# Side chains at the interface of a minibinder and phosphoserine phosphatase

The target, a bacterial phosphoserine phosphatase: MTRTAYCFDLDGTLSAMEILPAIAAEIGFSEEVETLTRVTMDGHLSFAQSLRLRALLLGAVPIERVHRVVADLPLDEHLEQFVTDRADSCFVVTGNLGVWLTPMLDRLACPMVASIASHRDGHLRVDHVLDKGEFVRGLPSRGFDRVIAVGDGANDVPMLREATYGVAFGGVHSPTRSAVEAADYVVHEGRDLCRLLAEL

The starting minibinder, 85 residues long: GSGLSAAELRALIKKLIAKVKKIGSLMLQTVERILEYHDQPDGPNAEEKKRKIANGPTTPMTLMAALVVENAKLQRALADLRALQ

This is the structural model for those sequences.
């Protein structure tokens, strides 16, 4: 029997809302975060540069406030059920900061891998930006015969390309052009995504 | 109304993109200096690093404010160019 791993991005894929804008709104930094998003999508900053700047900007937010926002973020109901039904074969693979996402661990039936950050003297330091492609490349050594990856953004391209099948998901917003180009499939609804994943 | 021609708008856009990239680089450079000092507050060159942080002409938040302003100018110039076409 073929053993399949399912890798899901969090923001804009499994999460029905974007996490960083919600955190920024708590402290009145929505314009700043929107600016960083725009300049990153336009190619003026790399994802890693943008993540370090977002950590600088948002690292002063008390972690308890961040965790309240994250604890209440909606998940796609169809994807959540898919993960629950197949927890041993599913992974959430996010470039976002694990320290911010701790409450999500209680809500997910499957493992989450994330970027690593730590607090130093009132600053949030990004110690390691997750390489999603490297994570996917490592899954065969964990007993998986094939990998299906799902994402929406440019930072998902490495895992979409490394997977056996890549799926660009547009259930929250349109996937980026680079994600669509890297993917084998494009799907815009959580129900349709789960149907596709079951058939592949 | 800017009153700029398409050619003038393209030149302005190129300049604004360069400025946005430079501000981003300066923000990261400033963050790296702050983190380097906090990692080794008693290490070699600690007093020089502390002086550079204290005497710097800008802060990360000042640079973030500048990034917001310059990107807003960039988006307006792009919109103006789009309107001429």
């Amino acid at each position: 029997m073929t053993r399949t791993a399912y890798c899901f991005d969090l923001d804009g894929t499994l999460s029905a809302m974007e996490i960083l804008p919600a955190i920024a709104a708590e402290i009145g930094f929505s314009e700043e975060v929107e600016t960083l998003t725009r300049v990153t999508m336009d190619g003026h900053l790399s994802f890693a540069q943008s993540l370090r700047l977002r950590a600088l900007l948002l690292g002063a937010v008390p972690i308890e406030r961040v965790h309240r926002v994250v604890a209440d973020l909606p998940l796609d109901e169809h994807l959540e059920q898919f993960v629950t039904d197949r927890a041993d074969s599913c992974f959430v693979v996010t470039g976002n900061l694990g320290v911010w996402l701790t409450p999500m661990l209680d809500r997910l039936a499957c493992p989450m891998v994330a970027s690593i950050a730590s607090h130093r003297d009132g600053h949030l330091r990004v110690d390691h930006v997750l390489d999603k492609g490297e994570f996917v490349r490592g899954l065969p050594s964990r007993g998986f015969d094939r990998v299906i990856a799902v994402g929406d953004g440019a930072n998902d391209v490495p895992m979409l390309r490394e997977a056996t099948y890549g799926v660009a998901f547009g259930g929250v917003h349109s996937p980026t052009r680079s994600a669509v180009e890297a993917a084998d499939y494009v799907v815009h609804e959580g129900r349709d995504l789960c149907r596709l994943l079951a058939e592949l | 109304g800017s009153g700029l021609s398409a050619a003038e708008l393209r030149a302005l856009i190129k300049k604004l993109i360069a400025k946005v990239k430079k501000i981003g680089s300066l923000m990261l450079q400033t963050v790296e200096r702050i983190l380097e000092y906090h990692d080794q507050p008693d290490g070699p060159n600690a007093e020089e690093k502390k002086r550079k942080i204290a005497n710097g002409p800008t802060t990360p938040m000042t640079l973030m404010a500048a990034l917001v302003v310059e990107n807003a100018k960039l988006q307006r110039a792009l919109a103006d160019l789009r309107a001429l076409q």

The site includes a helical surface bearing the target's Phe29, Thr35, Leu36, Val39, Leu53, Leu56 and Leu57, a loop with His44 and Leu45, and a more polar stretch from Arg120 to Arg125. The binder meets it with two helices. All structures and binding outcomes here are computed, not measured.

Each mutant is made from the template, the best design so far, and compared with it.

## Contacts along both binder helices

P60D+L67M is predicted to bind better than the starting template: agree or disagree? Disagree; it ranks far worse. The binder's Pro60 rests on target Leu56, and its Leu67 on target Thr35. The mutant cannot be placed reliably on the target. A charge beside leucine may be costly, but either substitution could be responsible.

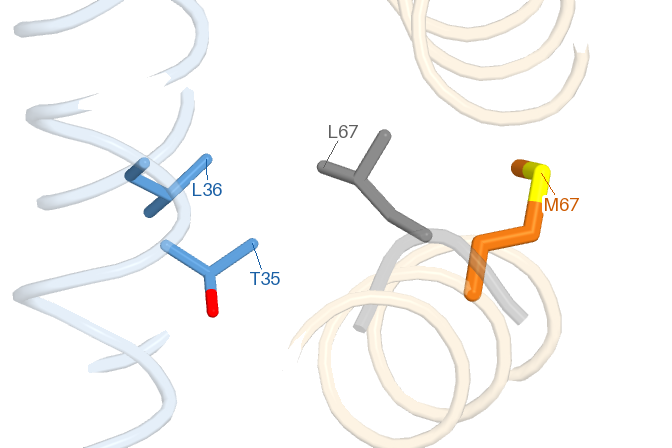
L67M, with the old side chain gray, the new one orange, and target Thr35 and Leu36 blue. In every panel, a dashed line is a polar contact in that particular model; only those that persist from model to model count as bonds in the text.

How would you characterise the predicted effect of I17V+A18K+H38Y? Favourable: binding improves, and this mutant becomes the template. In the binder, Val17 keeps the contact with target His44, while position 18 still has no steady partner. Tyr38 lies against target Asp121 and His123 as histidine did, but its hydrogen bond moves from the former to the latter. Binder Gln75 also gains a hydrogen bond to target Asp42. No single substitution can take the credit.

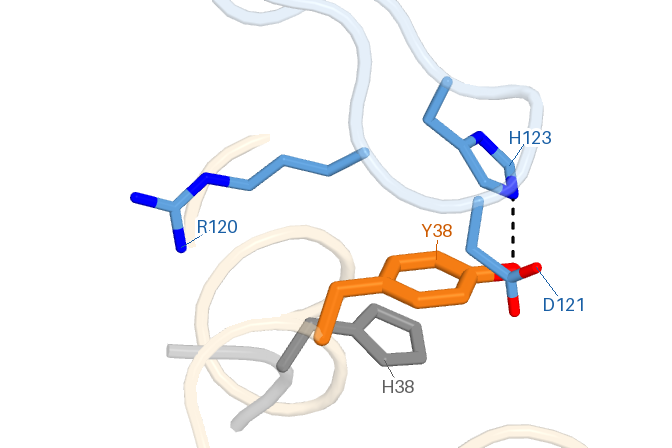
H38Y beside target Arg120, Asp121 and His123.

What does L67A+L74Q do to the modelled interaction? It loosens it greatly. Binder Leu67 leans on target Thr35, binder Leu74 only grazes target His44, and no dependable complex emerges with both replaced. Lost hydrophobic surface is a plausible cause at either position.

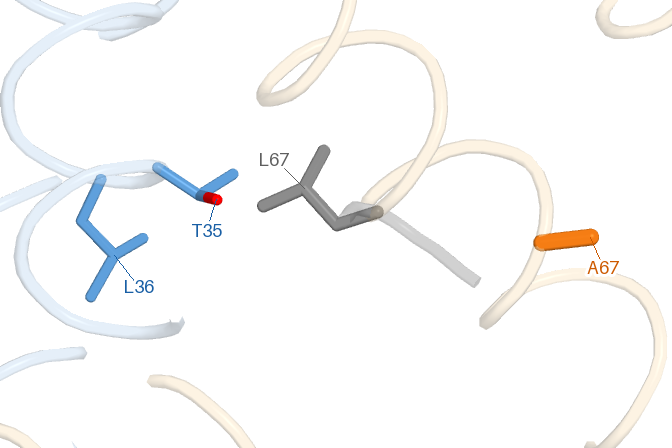
L67A laid onto the template's pose, near target Thr35 and Leu36.

Is tighter or looser binding expected after L35W+D39E+M64K? Much looser, with no clear binding arrangement. In the template, Leu35 touches target Arg125, Asp39 forms salt bridges with target Arg120 and Arg125, and Met64 nestles among target Glu32, Thr35 and Leu36. Partly burying a lysine could hurt, as could the bulkier tryptophan or longer glutamate.

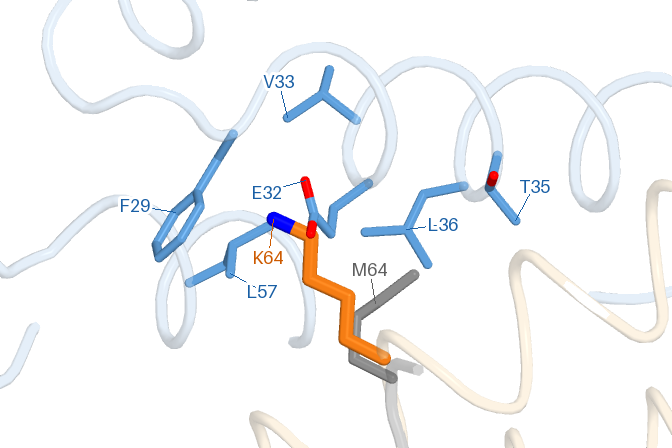
M64K laid onto the template's pose, among target Phe29, Glu32, Val33, Thr35, Leu36 and Leu57.

## Facing the target's leucines

Does L28V outperform the template in predicted binding? No, it underperforms. Binder Val28 reaches target Gln49 and Leu53 just as leucine does, although binder Gln75 loses its hydrogen bond to target Asp42. The local contacts do not explain the decline; the shorter, beta-branched valine may fit less snugly or suit the helix less well.

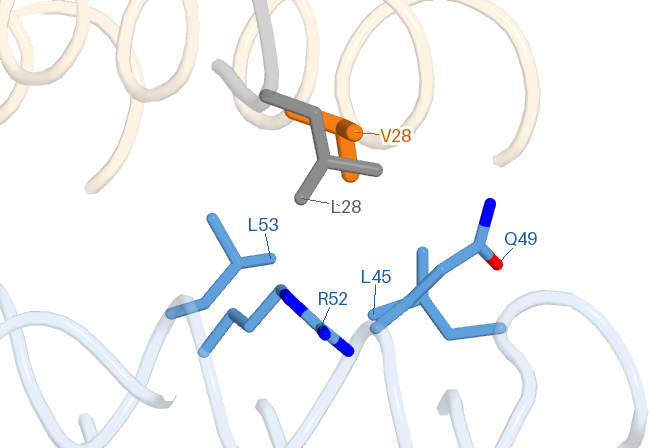
L28V with target Leu45, Gln49, Arg52 and Leu53.

G24L is a better predicted binder than the template: agree or disagree? Disagree; it is far worse. Binder Gly24 just brushes target Leu45, and with leucine there the binder's placement becomes uncertain. The gap is probably too narrow for a large side chain.

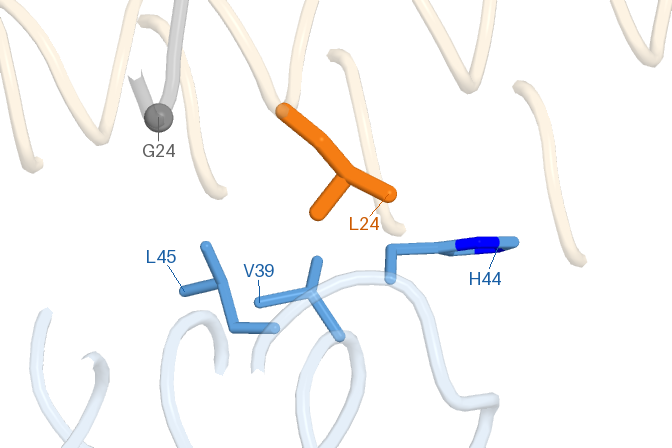
G24L superimposed on the template's pose, with target Val39, His44 and Leu45.

What is the effect of V31A on computed binding? Strongly unfavourable. Binder Val31 sits against target Leu56, and the alanine mutant has no trustworthy bound model. Since nothing else is substituted, valine's extra bulk appears to supply important hydrophobic packing.

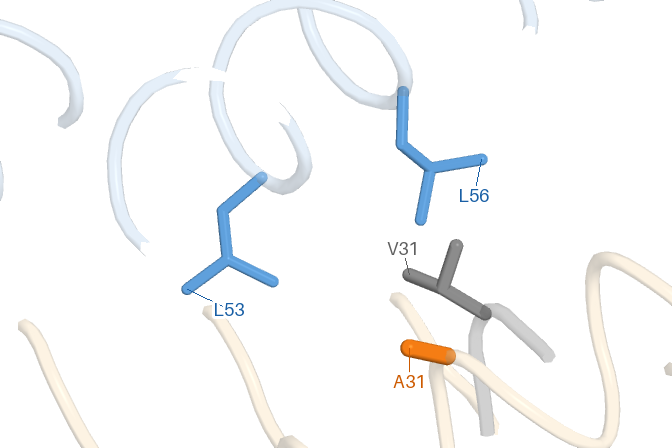
V31A laid onto the template's pose, opposite target Leu53 and Leu56.

What does P60F do to the predicted interaction? It tightens it greatly, and the substitution is carried forward. Where binder Pro60 reaches only target Leu56, Phe60 spans Leu53, Leu56 and Leu57. The aromatic ring likely shields more of this oily patch from water, and removing proline may also help the helix.

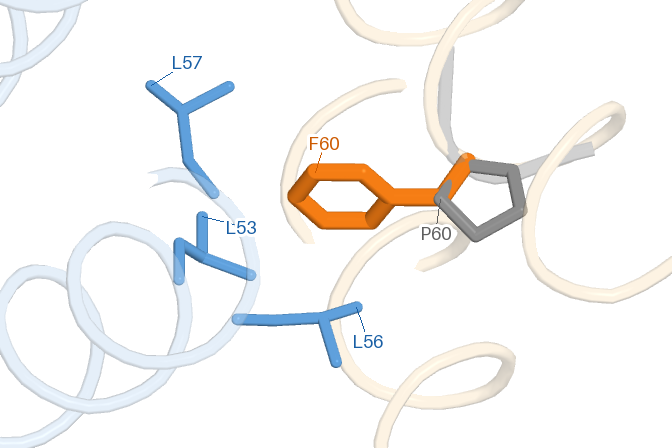
P60F with target Leu53, Leu56 and Leu57.

Tighter or looser predicted binding after V31M+L67S? Far looser. The binder's Val31 normally meets target Leu56 and its Leu67 meets target Thr35, but the mutant's contacts cannot be read with confidence. Methionine may crowd the first spot, or serine may leave the second underfilled.

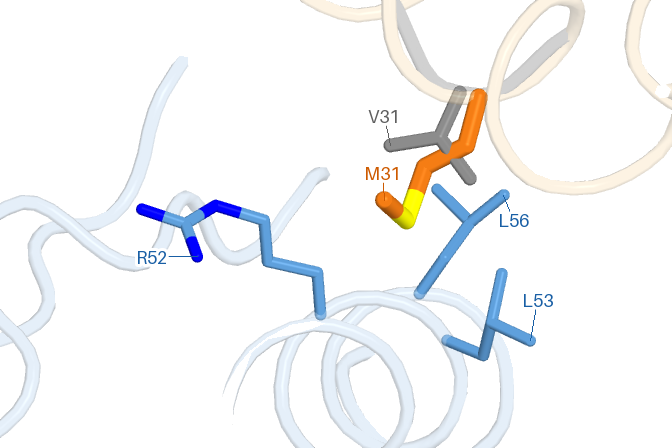
V31M superimposed on the template's pose, with target Arg52, Leu53 and Leu56.

## Around target Thr35 and His123

Is M64W+V68S+N71I expected to outperform the template? No, it falls far short and settles into no convincing complex. All three original binder residues touch target Thr35, with Met64 also reaching Glu32 and Leu36, Val68 reaching Glu31 and Glu32, and Asn71 reaching Val39. Changing their sizes and polarities together probably spoils a close fit.

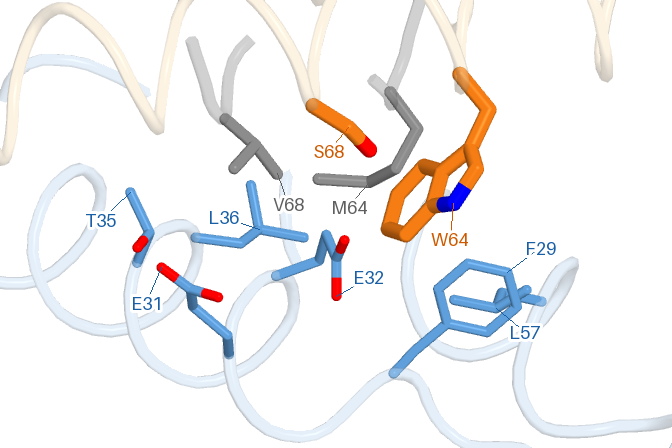
M64W and V68S with target Phe29, Glu31, Glu32, Thr35, Leu36 and Leu57.

How would you describe the modelled effect of Y38H+P57D? Favourable: binding improves, and both substitutions enter the template. Beforehand, binder Tyr38 touches target Asp121 and His123, by now without a hydrogen bond. His38 lies against target Arg120 and His123, hydrogen bonding to the Arg120 backbone and to His123. Binder Asp57 adds its own hydrogen bond to His123, where proline had no lasting contact, and binder Ile34 now reaches target Leu56.

This polar network may explain the gain. Position 38 has changed in both directions within improved mutants, so neither result isolates a preference for histidine or tyrosine.

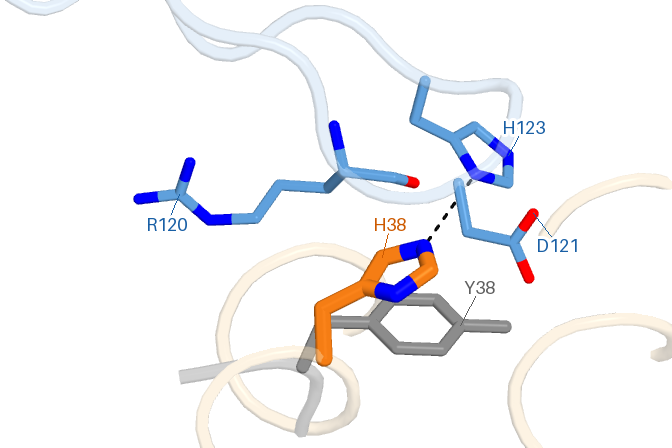
Y38H beside target Arg120, Asp121 and His123.

## The target's His44 loop and the wider interface

V20R+F60K is predicted to beat the template: agree or disagree? Disagree; it fares far worse, and its position on the target is unresolved. Binder Val20 contacts target Val39 and His44, while binder Phe60 covers the leucine patch. Both substitutions bring long, charged side chains to largely nonpolar contacts, so either could do the damage.

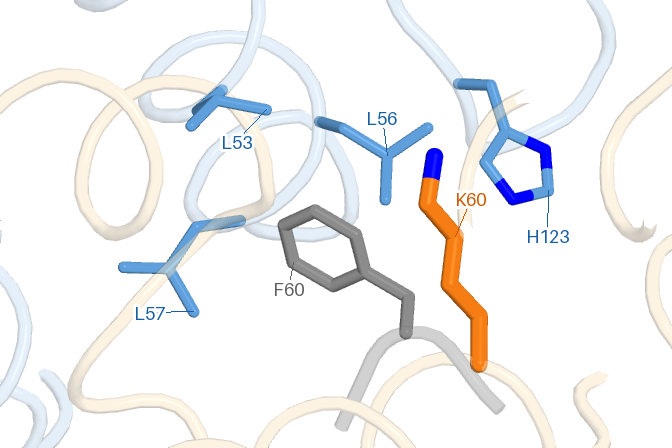
F60K laid onto the template's pose, with target Leu53, Leu56, Leu57 and His123.

What is the computed effect of V20K+V68Y+L74Y? Very unfavourable: binding suffers, and no reliable complex remains. Lysine replaces the binder valine facing target Val39 and His44. Tyrosines replace the valine beside target Glu31, Glu32 and Thr35 and the leucine skimming His44. Charge, crowding or both may be at fault.

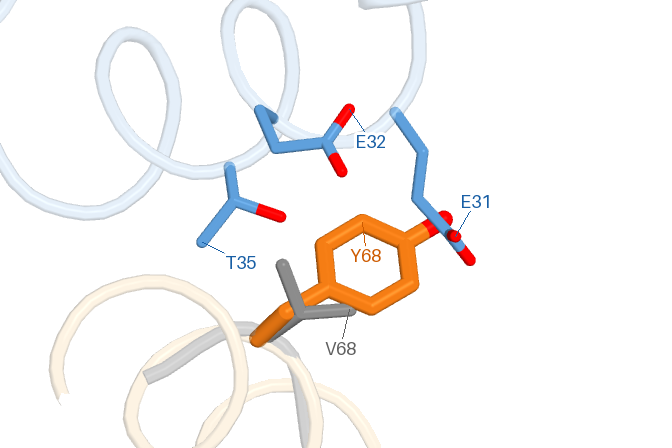
V68Y superimposed on the template's pose, near target Glu31, Glu32 and Thr35.

What is K21L+L67Y expected to do to the interaction? It loosens it severely. Binder Lys21 lies along target His44 and binder Leu67 against target Thr35, whereas the mutant's arrangement is uncertain. Tyrosine may be too bulky here. Every mutant that replaces Leu67 ranks far worse, although each also carries another substitution.

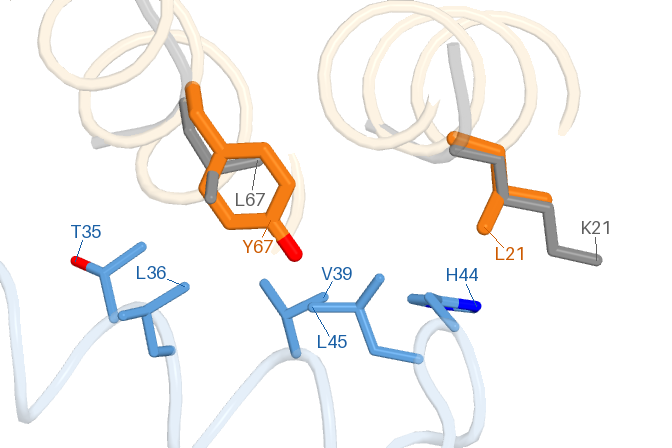
L67Y and K21L laid onto the template's pose, with target Thr35, Leu36, Val39, His44 and Leu45.

Is modelled binding tighter or looser after V20I+G24A+L35F? Neither, really, so the template stays. Binder Ile20 retains target Val39 and His44, and Ala24 rests on target Leu45, which glycine hardly reaches. Binder Phe35 keeps leucine's contact with target Arg125 and adds Leu56, Arg120, His123 and Leu124. The binder's Asp57 and Leu67 also gain packing against target His123 and Val39, respectively. More contacts need not mean better predicted binding.

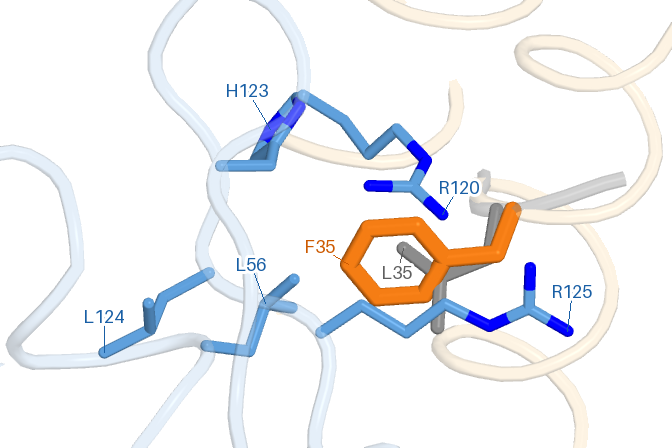
L35F among target Leu56, Arg120, His123, Leu124 and Arg125.

Does V20I+T58I+V69K outperform the template in the predictions? No, they perform alike, and the template is kept. Binder Ile20 again matches valine's contacts with target Val39 and His44, and binder His38 picks up target Asp121. Binder positions 58 and 69 make no steady contact before or after, consistent with the lack of change.

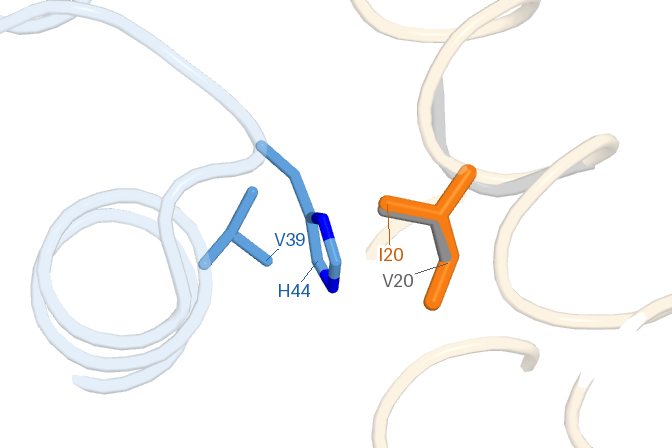
V20I beside target Val39 and His44.

## The whole interface

The best design overall carries I17V+A18K+P57D+P60F, with His38 restored. It has a confidently modelled interface and is predicted to bind far better than the start.

Its sequence: GSGLSAAELRALIKKLVKKVKKIGSLMLQTVERILEYHDQPDGPNAEEKKRKIANGDTTFMTLMAALVVENAKLQRALADLRALQ

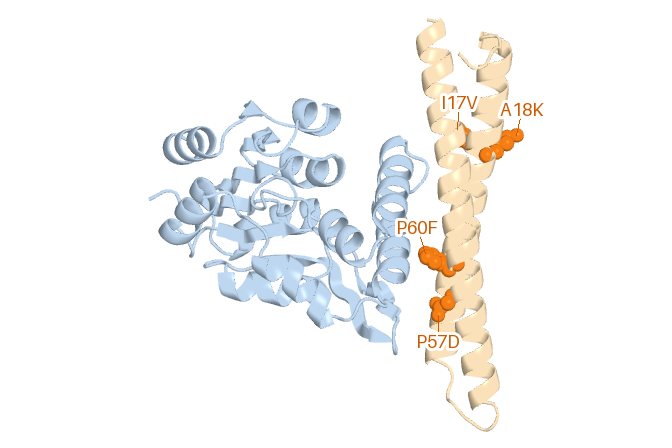
The final complex, with the target pale blue, the binder pale orange, and side chains that differ from the start as orange spheres.

The predictions favour hydrophobic cover for target Leu53, Leu56 and Leu57. Single substitutions give the clearest evidence: in the binder, phenylalanine beats proline at 60, valine beats alanine at 31, and leucine beats valine at 28. At the polar stretch, the best design uses His38 and Asp57 to hydrogen bond with target His123, and Asp39 to pair with target Arg120 and Arg125, though their separate contributions are unknown.

The predictions also favour a small residue at binder position 24 and, less directly, valine or isoleucine at 20, with Met64, Leu67 and Val68 retained around target Thr35. They argue against bulk at 24, against trimming 28 or 31 and, on the evidence of combined substitutions only, against charges at 20, 60 or 64.